The target is Homologous-pairing protein 2 winged helix domain-containing protein: MADSQANSVPRQPGEPPPEQVYAEMNPCEPYSVSNIVDTFEDTSRWTVQRRLNTLVEDGKISKKKHGENRVSYWIPK

The starting antibody Fv, numbered sequentially along its heavy (HC) and light (LC) chains: VH: QVQLLESGAVLARPGTSVKISCKASGFTFTNFEMHWVKQRPGQGLEWIGGNIADNGLTMYDPKFQGRVTITADTSTSTVFMELSSLRSEDTAVYYCARNTSGYLRYWGQGTLVTVSS VL: DIQMTQSPSSLSASVGDRVTITCKASQDIYNLLSWYQQKPEKAPKSLIYYADNLEDGVPSRFSGSGSGTDYTLTISSLQPEDFATYYCLQAYGDPFTFGGGTKVEIK

Co-folded model of the target and the binder:
Amino acid sequence: MADSQANSVPRQPGEPPPEQVYAEMNPCEPYSVSNIVDTFEDTSRWTVQRRLNTLVEDGKISKKKHGENRVSYWIPK
Amino acid sequence: QVQLLESGAVLARPGTSVKISCKASGFTFTNFEMHWVKQRPGQGLEWIGGNIADNGLTMYDPKFQGRVTITADTSTSTVFMELSSLRSEDTAVYYCARNTSGYLRYWGQGTLVTVSS
Amino acid sequence: DIQMTQSPSSLSASVGDRVTITCKASQDIYNLLSWYQQKPEKAPKSLIYYADNLEDGVPSRFSGSGSGTDYTLTISSLQPEDFATYYCLQAYGDPFTFGGGTKVEIK
């Protein structure tokens, strides 16, 4: 996925879309919300959390809660 | 059975505050987003803001920023909305709703707030 | 803010008519669009999510379509219980925004 130079302009409301979050994840690798937020500089934790929730509810990624504040997301096989 | 039960109707004076509640049952409260929606008499629907219970993140429509506070009490599965400096245009029905997969699947019955001088 | 332009604002129709309601977003909303039905003095009821997914228990005469900025709710054969106000909602960008509503009235 290559949107590097074109994304030097400030991001628009709602970015990144769910498909873009999904595209940055490698299959079978665990991610936290913070991992994803760091990938999309200039986006809010609120937006990223909602994208992950959408992807989970849509069945495209899995979620596991490891403790009170530790949650992992991944693309299942 | 998912239920969202809102607090009763409120009659308030201009310049005061109101705090209304939405008690959730039938689902794991911390797994979902809770949102508030305003509807003035005879008018359309307007999003106020939401709370992501899992991590406590809250977002507001800028039109309400500074006058609205949305909080949650996970021990009672209740989300609250407090609106301050009430004006006549705040007279409306206020709905709570649960966000599922990016849409508002379940709705409370609505709380009528009437602001009268 | 993402503007949602819903049209028409009202329409009159007869039982059995095909009804089409549109929502246009001011930018791509990536199918994060939902449709709601509201009857007088009742809370809205969810009909369609993710642009074209029918909510459980909603009659199959309701369908959603569209992508990008242009979305449509269709009622293939209007029934007496379908006279209501319909709203779209985009839940992609903050703030979430509703369309202005479409009141469907009996002719």

All structures and binding outcomes here were computed, and none was checked by experiment.

With HC N55Y and LC G93N, predicted binding worsened. In CDR-H2, HC N55 had hydrogen-bonded to the target's Q49; the tyrosine instead lay against Q49 and V71 and bonded to Y73. LC N93 reached target E15. The added contacts perhaps failed to repay the lost Q49 bond, and the starting Fv remained the working design.

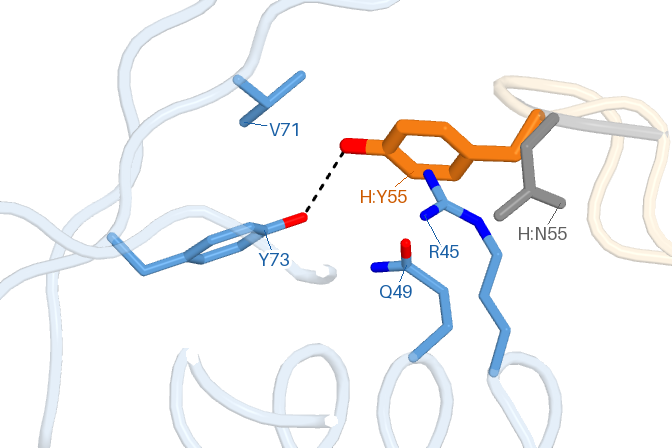
HC N55Y beside target Q49, V71 and Y73, with the old side chain gray, the new one orange and target residues blue. Throughout, dashed lines are the polar contacts of just the one model drawn; some don't hold up in repeat predictions, and the text doesn't count them.

Given HC N99D and LC L32F, the model expected better binding. HC N99 in CDR-H3 had made no lasting contact, whereas the aspartate formed a salt bridge with the target's helical R50. LC F32 kept the leucine's contact with target P18 and added T54. The charge pair seemed the likelier contributor, and both swaps were kept.

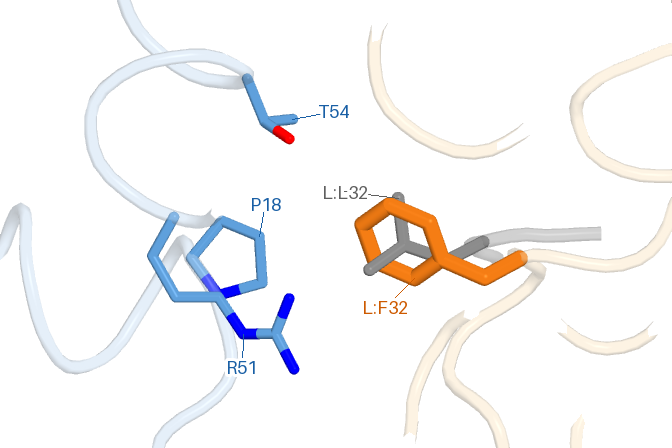
LC L32F with target P18, R51 and T54.

The variant with HC D54E, HC Y103R and the reversion LC F32L was predicted to bind better still, and became the working design. HC E54 kept the salt bridge to target K63 but lost K65, LC L32 gave up T54, and HC 103 made no stable contact either way. Nearby, HC N31 bonded to K63 and HC F32 settled against E57, but the contacts did not clearly explain the gain.

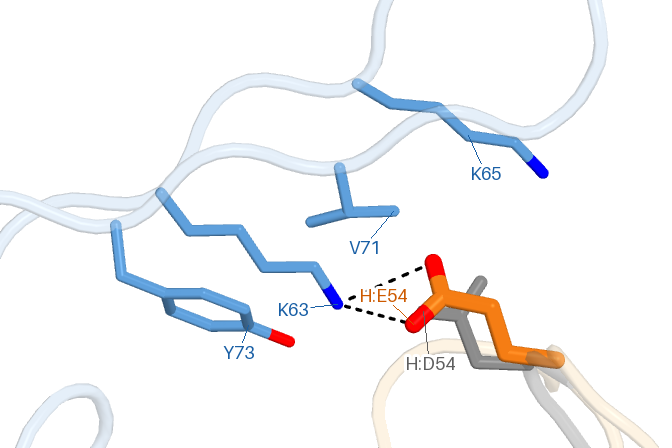
HC D54E with target K63, K65, V71 and Y73.

Once HC N51L, HC L57Q and LC Y92W went in, expected binding fell sharply. HC 51 only grazed target W46 before and after, while HC Q57 held W46 but lost the leucine's packing against R45 and Q49. In CDR-L3, the tryptophan lost the tyrosine's hydrogen bond to the target's E15 backbone. The bond from HC N55 to Q49 also disappeared.

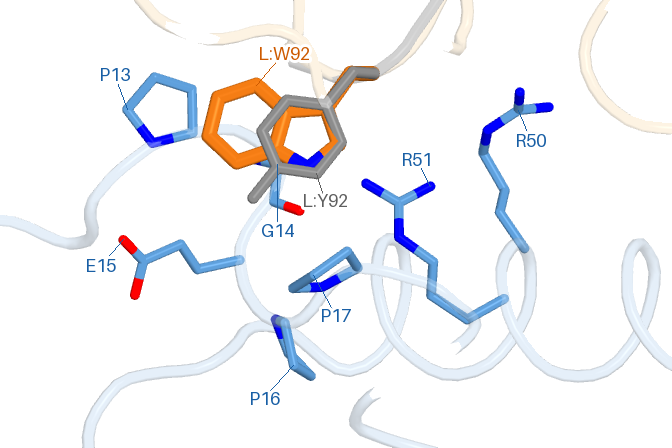
LC Y92W with target P13 through P17, R50 and R51.

HC N55G, LC A91F and LC G93N greatly weakened predicted affinity. Glycine left no side chain to bond with target Q49, and LC F91 lost the backbone hydrogen bond the alanine had made to R50, possibly because the ring fitted poorly. LC N93 merely brushed E15.

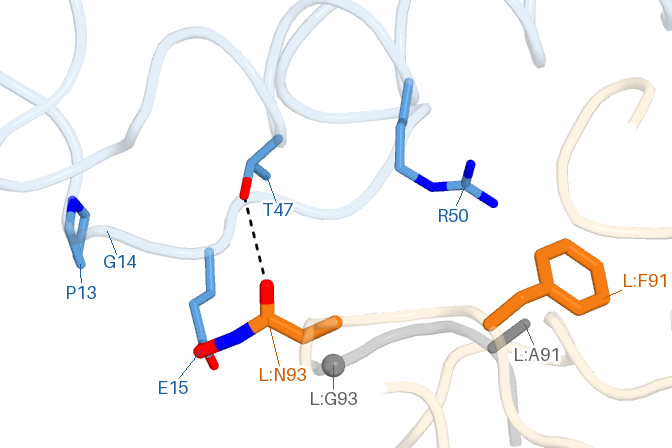
LC A91F and G93N with target E15, T47 and R50.

For HC G50N, D99N and S101N, the computed verdict was much worse binding. HC G50 had sat close to target W46, and HC S101 had hydrogen-bonded to E57 and D58. The variant had no reliable pose, so its contacts could not be read.

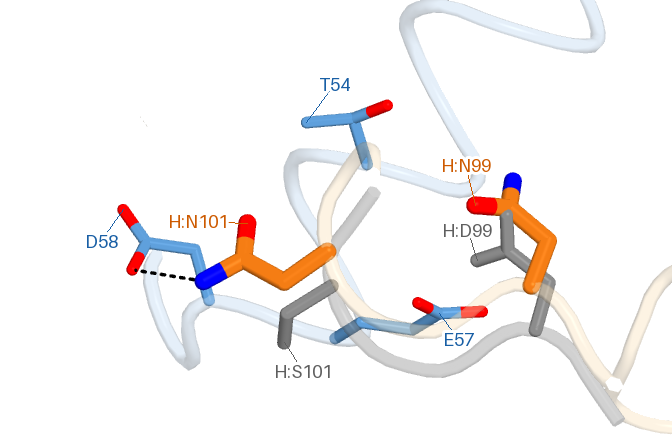
HC S101N and D99N with target T54, E57 and D58.

Given HC N51L, HC S101N and LC L32E, the model expected greatly diminished binding. HC 51 again stayed marginal, but HC N101 lost the serine's bonds to target E57 and D58, and LC E32 withdrew from P18. A carboxylate was presumably a poor partner for the nonpolar proline ring.

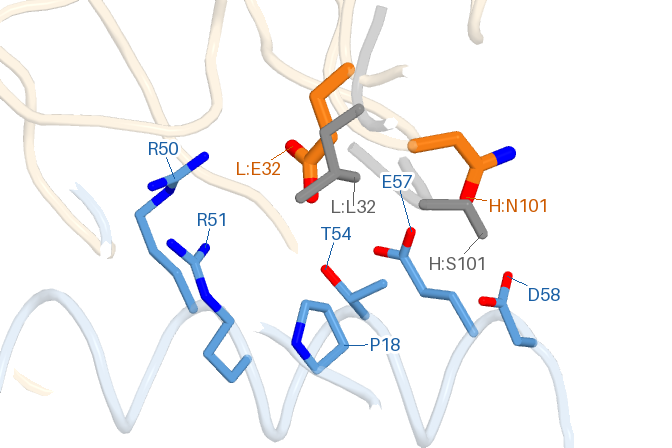
HC S101N and LC L32E with target P18, E57 and D58.

The HC G102S and LC A91D variant was predicted to bind about as well as the working design, which stayed unchanged. LC D91 kept the backbone bond to target R50 and added a salt bridge, while HC 102 still only skimmed T54. Lost hydrogen bonds from LC Q27 and Y92 to the target's P13 and G14 backbone may have offset the new pair.

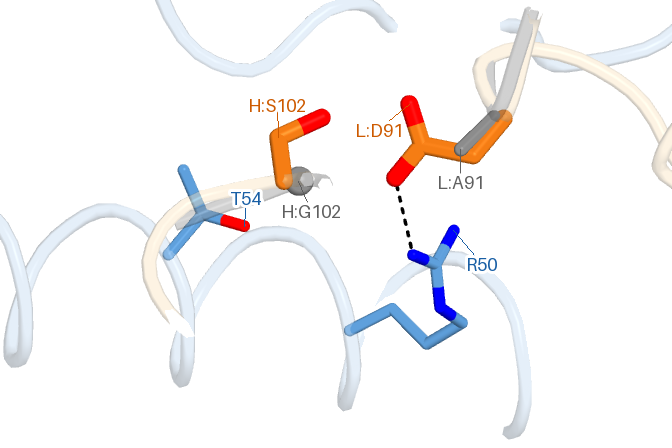
LC A91D and HC G102S with target R50 and T54.

When HC E33P accompanied HC G102S and LC A91D, expected binding rose, and all three were carried forward. Comparison with the previous variant showed that the proline made the difference in this background. Yet it gave up the glutamate's salt bridge to target R50 and hydrogen bond to N53. LC D91 now bridged R50 and bonded through its backbone to both R50 and R51. With HC D99 also there, the glutamate may have been one acid too many, or proline may have steadied CDR-H1.

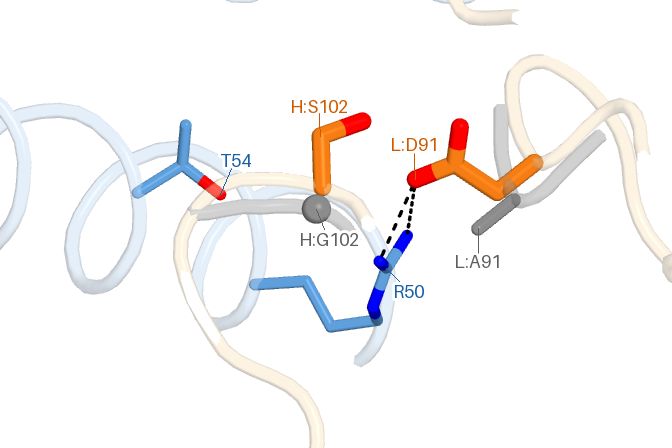
LC A91D and HC G102S with target R50 and T54.

HC N55K, HC T100I and LC Y50E weakened predicted affinity. LC Y50 in CDR-L2 had packed against target D58 and hydrogen-bonded to it; glutamate put a like charge there, probably a repulsive one. HC K55 touched Q49 without the hydrogen bond, and HC I100 rested on E57 as the threonine had. The HC E54 bridge to K63 was lost too.

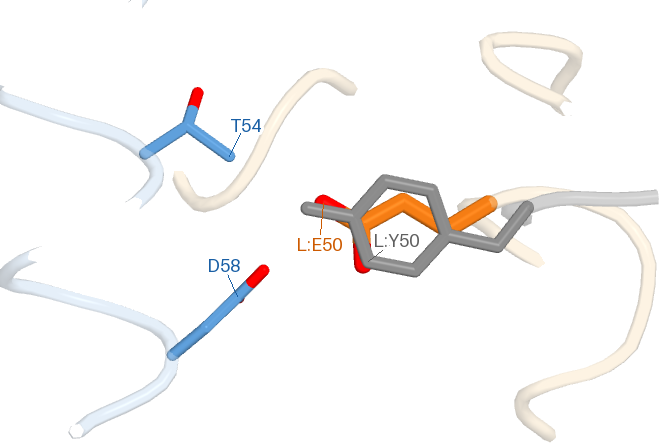
LC Y50E with target T54 and D58.

With HC H35S, HC G50I and LC Y92F, the prediction was far worse. HC S35 lost the histidine's contact with target W46, which HC I50 now pressed against, and LC F92, lacking a hydroxyl, lost the bond to the E15 backbone. The pose shifted, suggesting that moving bulk around W46 had reseated the Fv.

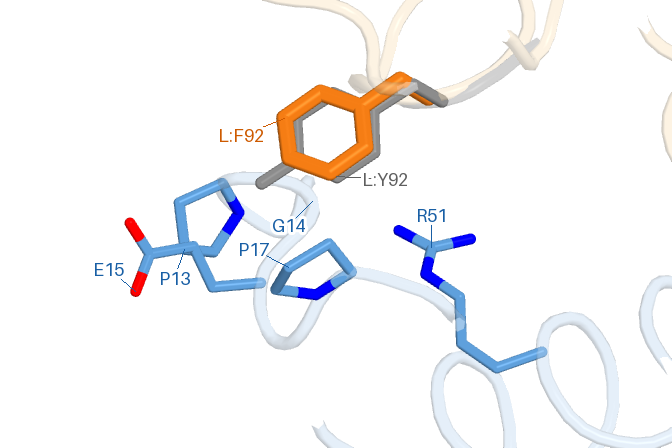
LC Y92F with target E15, P17 and R51, the old binder laid onto the new pose.

From HC D99L and S101A, the model expected much poorer binding. Leucine abolished the salt bridge to target R50, and the LC D91 bridge went with it. Alanine made a backbone bond to E57 but could not replace the serine's bond to D58. This charged helix face apparently needed polar partners.

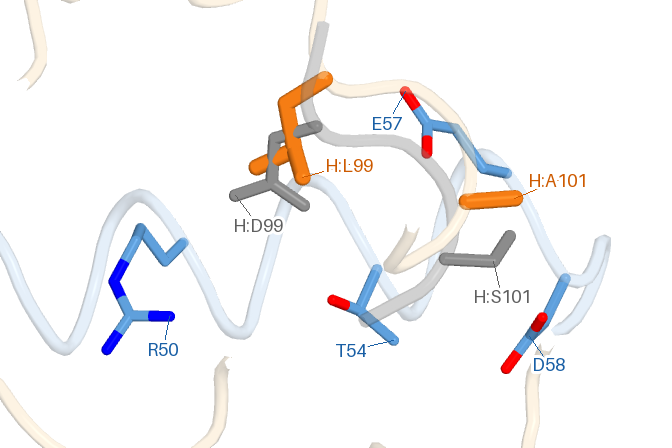
HC S101A and D99L with target R50, T54, E57 and D58.

The variant carrying HC E54Y, LC Y50L and LC Y92Q was predicted to bind far worse. HC Y54 traded the K63 salt bridge for contacts with target N69 and V71, and LC L50 lost its hold on D58. LC Q92 preserved the hydrogen bond to the E15 backbone but not the ring's packing, so that bond alone may not have sufficed.

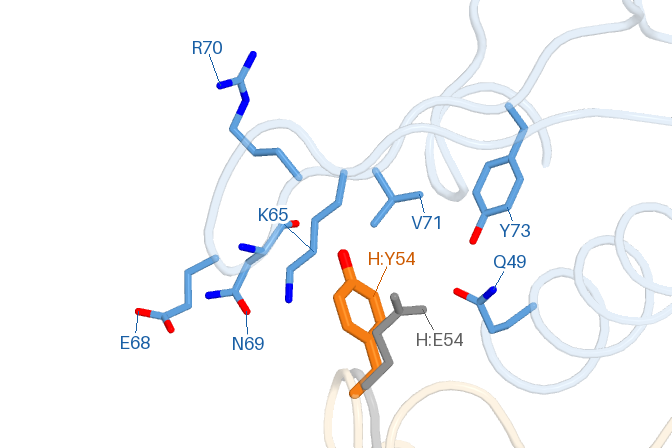
HC E54Y with target Q49, K65, N69 and V71.

Once HC H35F, G50R and I52R were introduced, expected binding dropped steeply, and no trustworthy pose emerged. All three original residues had bordered target W46, with HC I52 also against Q49. Bulky, positive arginines plausibly crowded the tryptophan and repelled nearby R45 and R50.

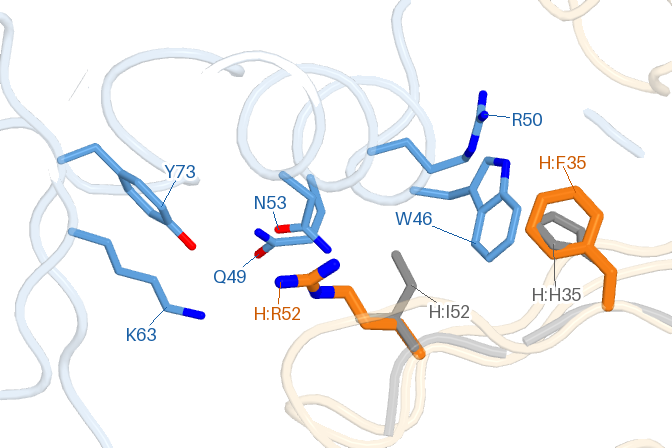
HC I52R and H35F with target W46, Q49 and R50, the variant laid onto the earlier design's pose.

HC D99Q, LC Y50A and LC D91R sharply weakened predicted affinity. Both aspartate bridges to target R50 vanished, and LC R91, although it kept the backbone bonds, set a positive charge beside R50. LC A50 no longer reached D58. A new bridge from LC D94 to R50 evidently did not compensate.

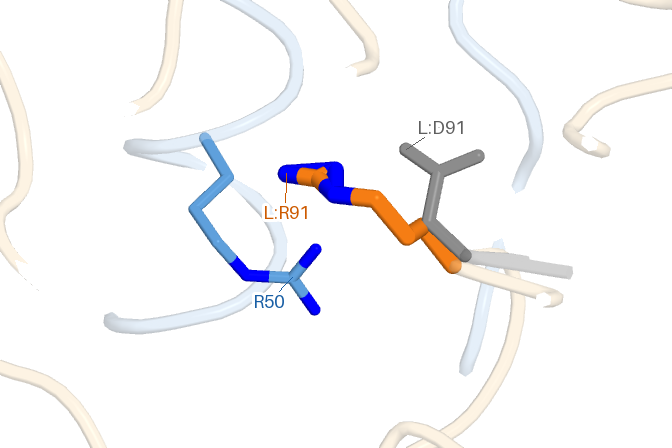
LC D91R with target R50.

The best design overall was the variant that brought in HC E33P: VH: QVQLLESGAVLARPGTSVKISCKASGFTFTNFPMHWVKQRPGQGLEWIGGNIAENGLTMYDPKFQGRVTITADTSTSTVFMELSSLRSEDTAVYYCARDTSSRLRYWGQGTLVTVSS VL: DIQMTQSPSSLSASVGDRVTITCKASQDIYNLLSWYQQKPEKAPKSLIYYADNLEDGVPSRFSGSGSGTDYTLTISSLQPEDFATYYCLQDYGDPFTFGGGTKVEIK

It differed from the start by HC E33P, D54E, N99D, G102S and Y103R and by LC A91D, and was predicted to bind far better, with a confidently modelled interface.

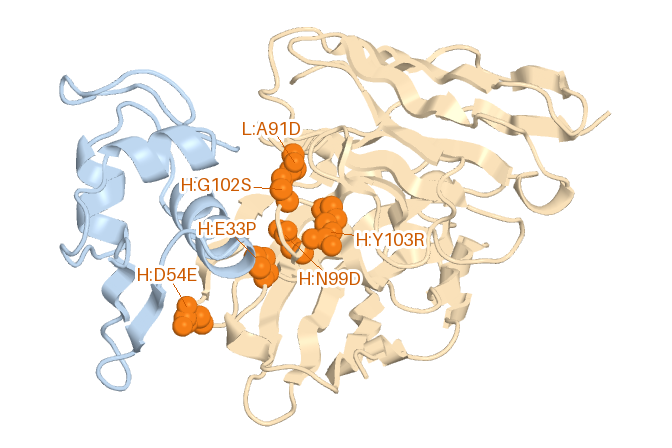
The final complex, target pale blue and binder pale orange, with side chains that differ from the start as orange spheres.

Since the swaps came in groups, most single-position preferences remained inferences. The predictions favored aspartates at HC 99 and LC 91 around the target's R50, with LC F96 packed against it and, in that setting, proline at HC 33. Target W46 was best served by HC H35, I52, L57 and M59, a hydrogen bond from LC D94, and glycine left at HC 50.

Around that core, the predictions favored an acid at HC 54 for target K63, asparagine at HC 55 for Q49, and the hydroxyl-bearing HC S101 and LC Y50 for D58. The target's proline-rich stretch from E15 to P18 suited LC Y30, LC Y92 and a hydrophobic residue at LC 32. They disfavored positive charge near R50, acids facing D58 or P18, added bulk beside W46, and giving up those polar partners for packing alone.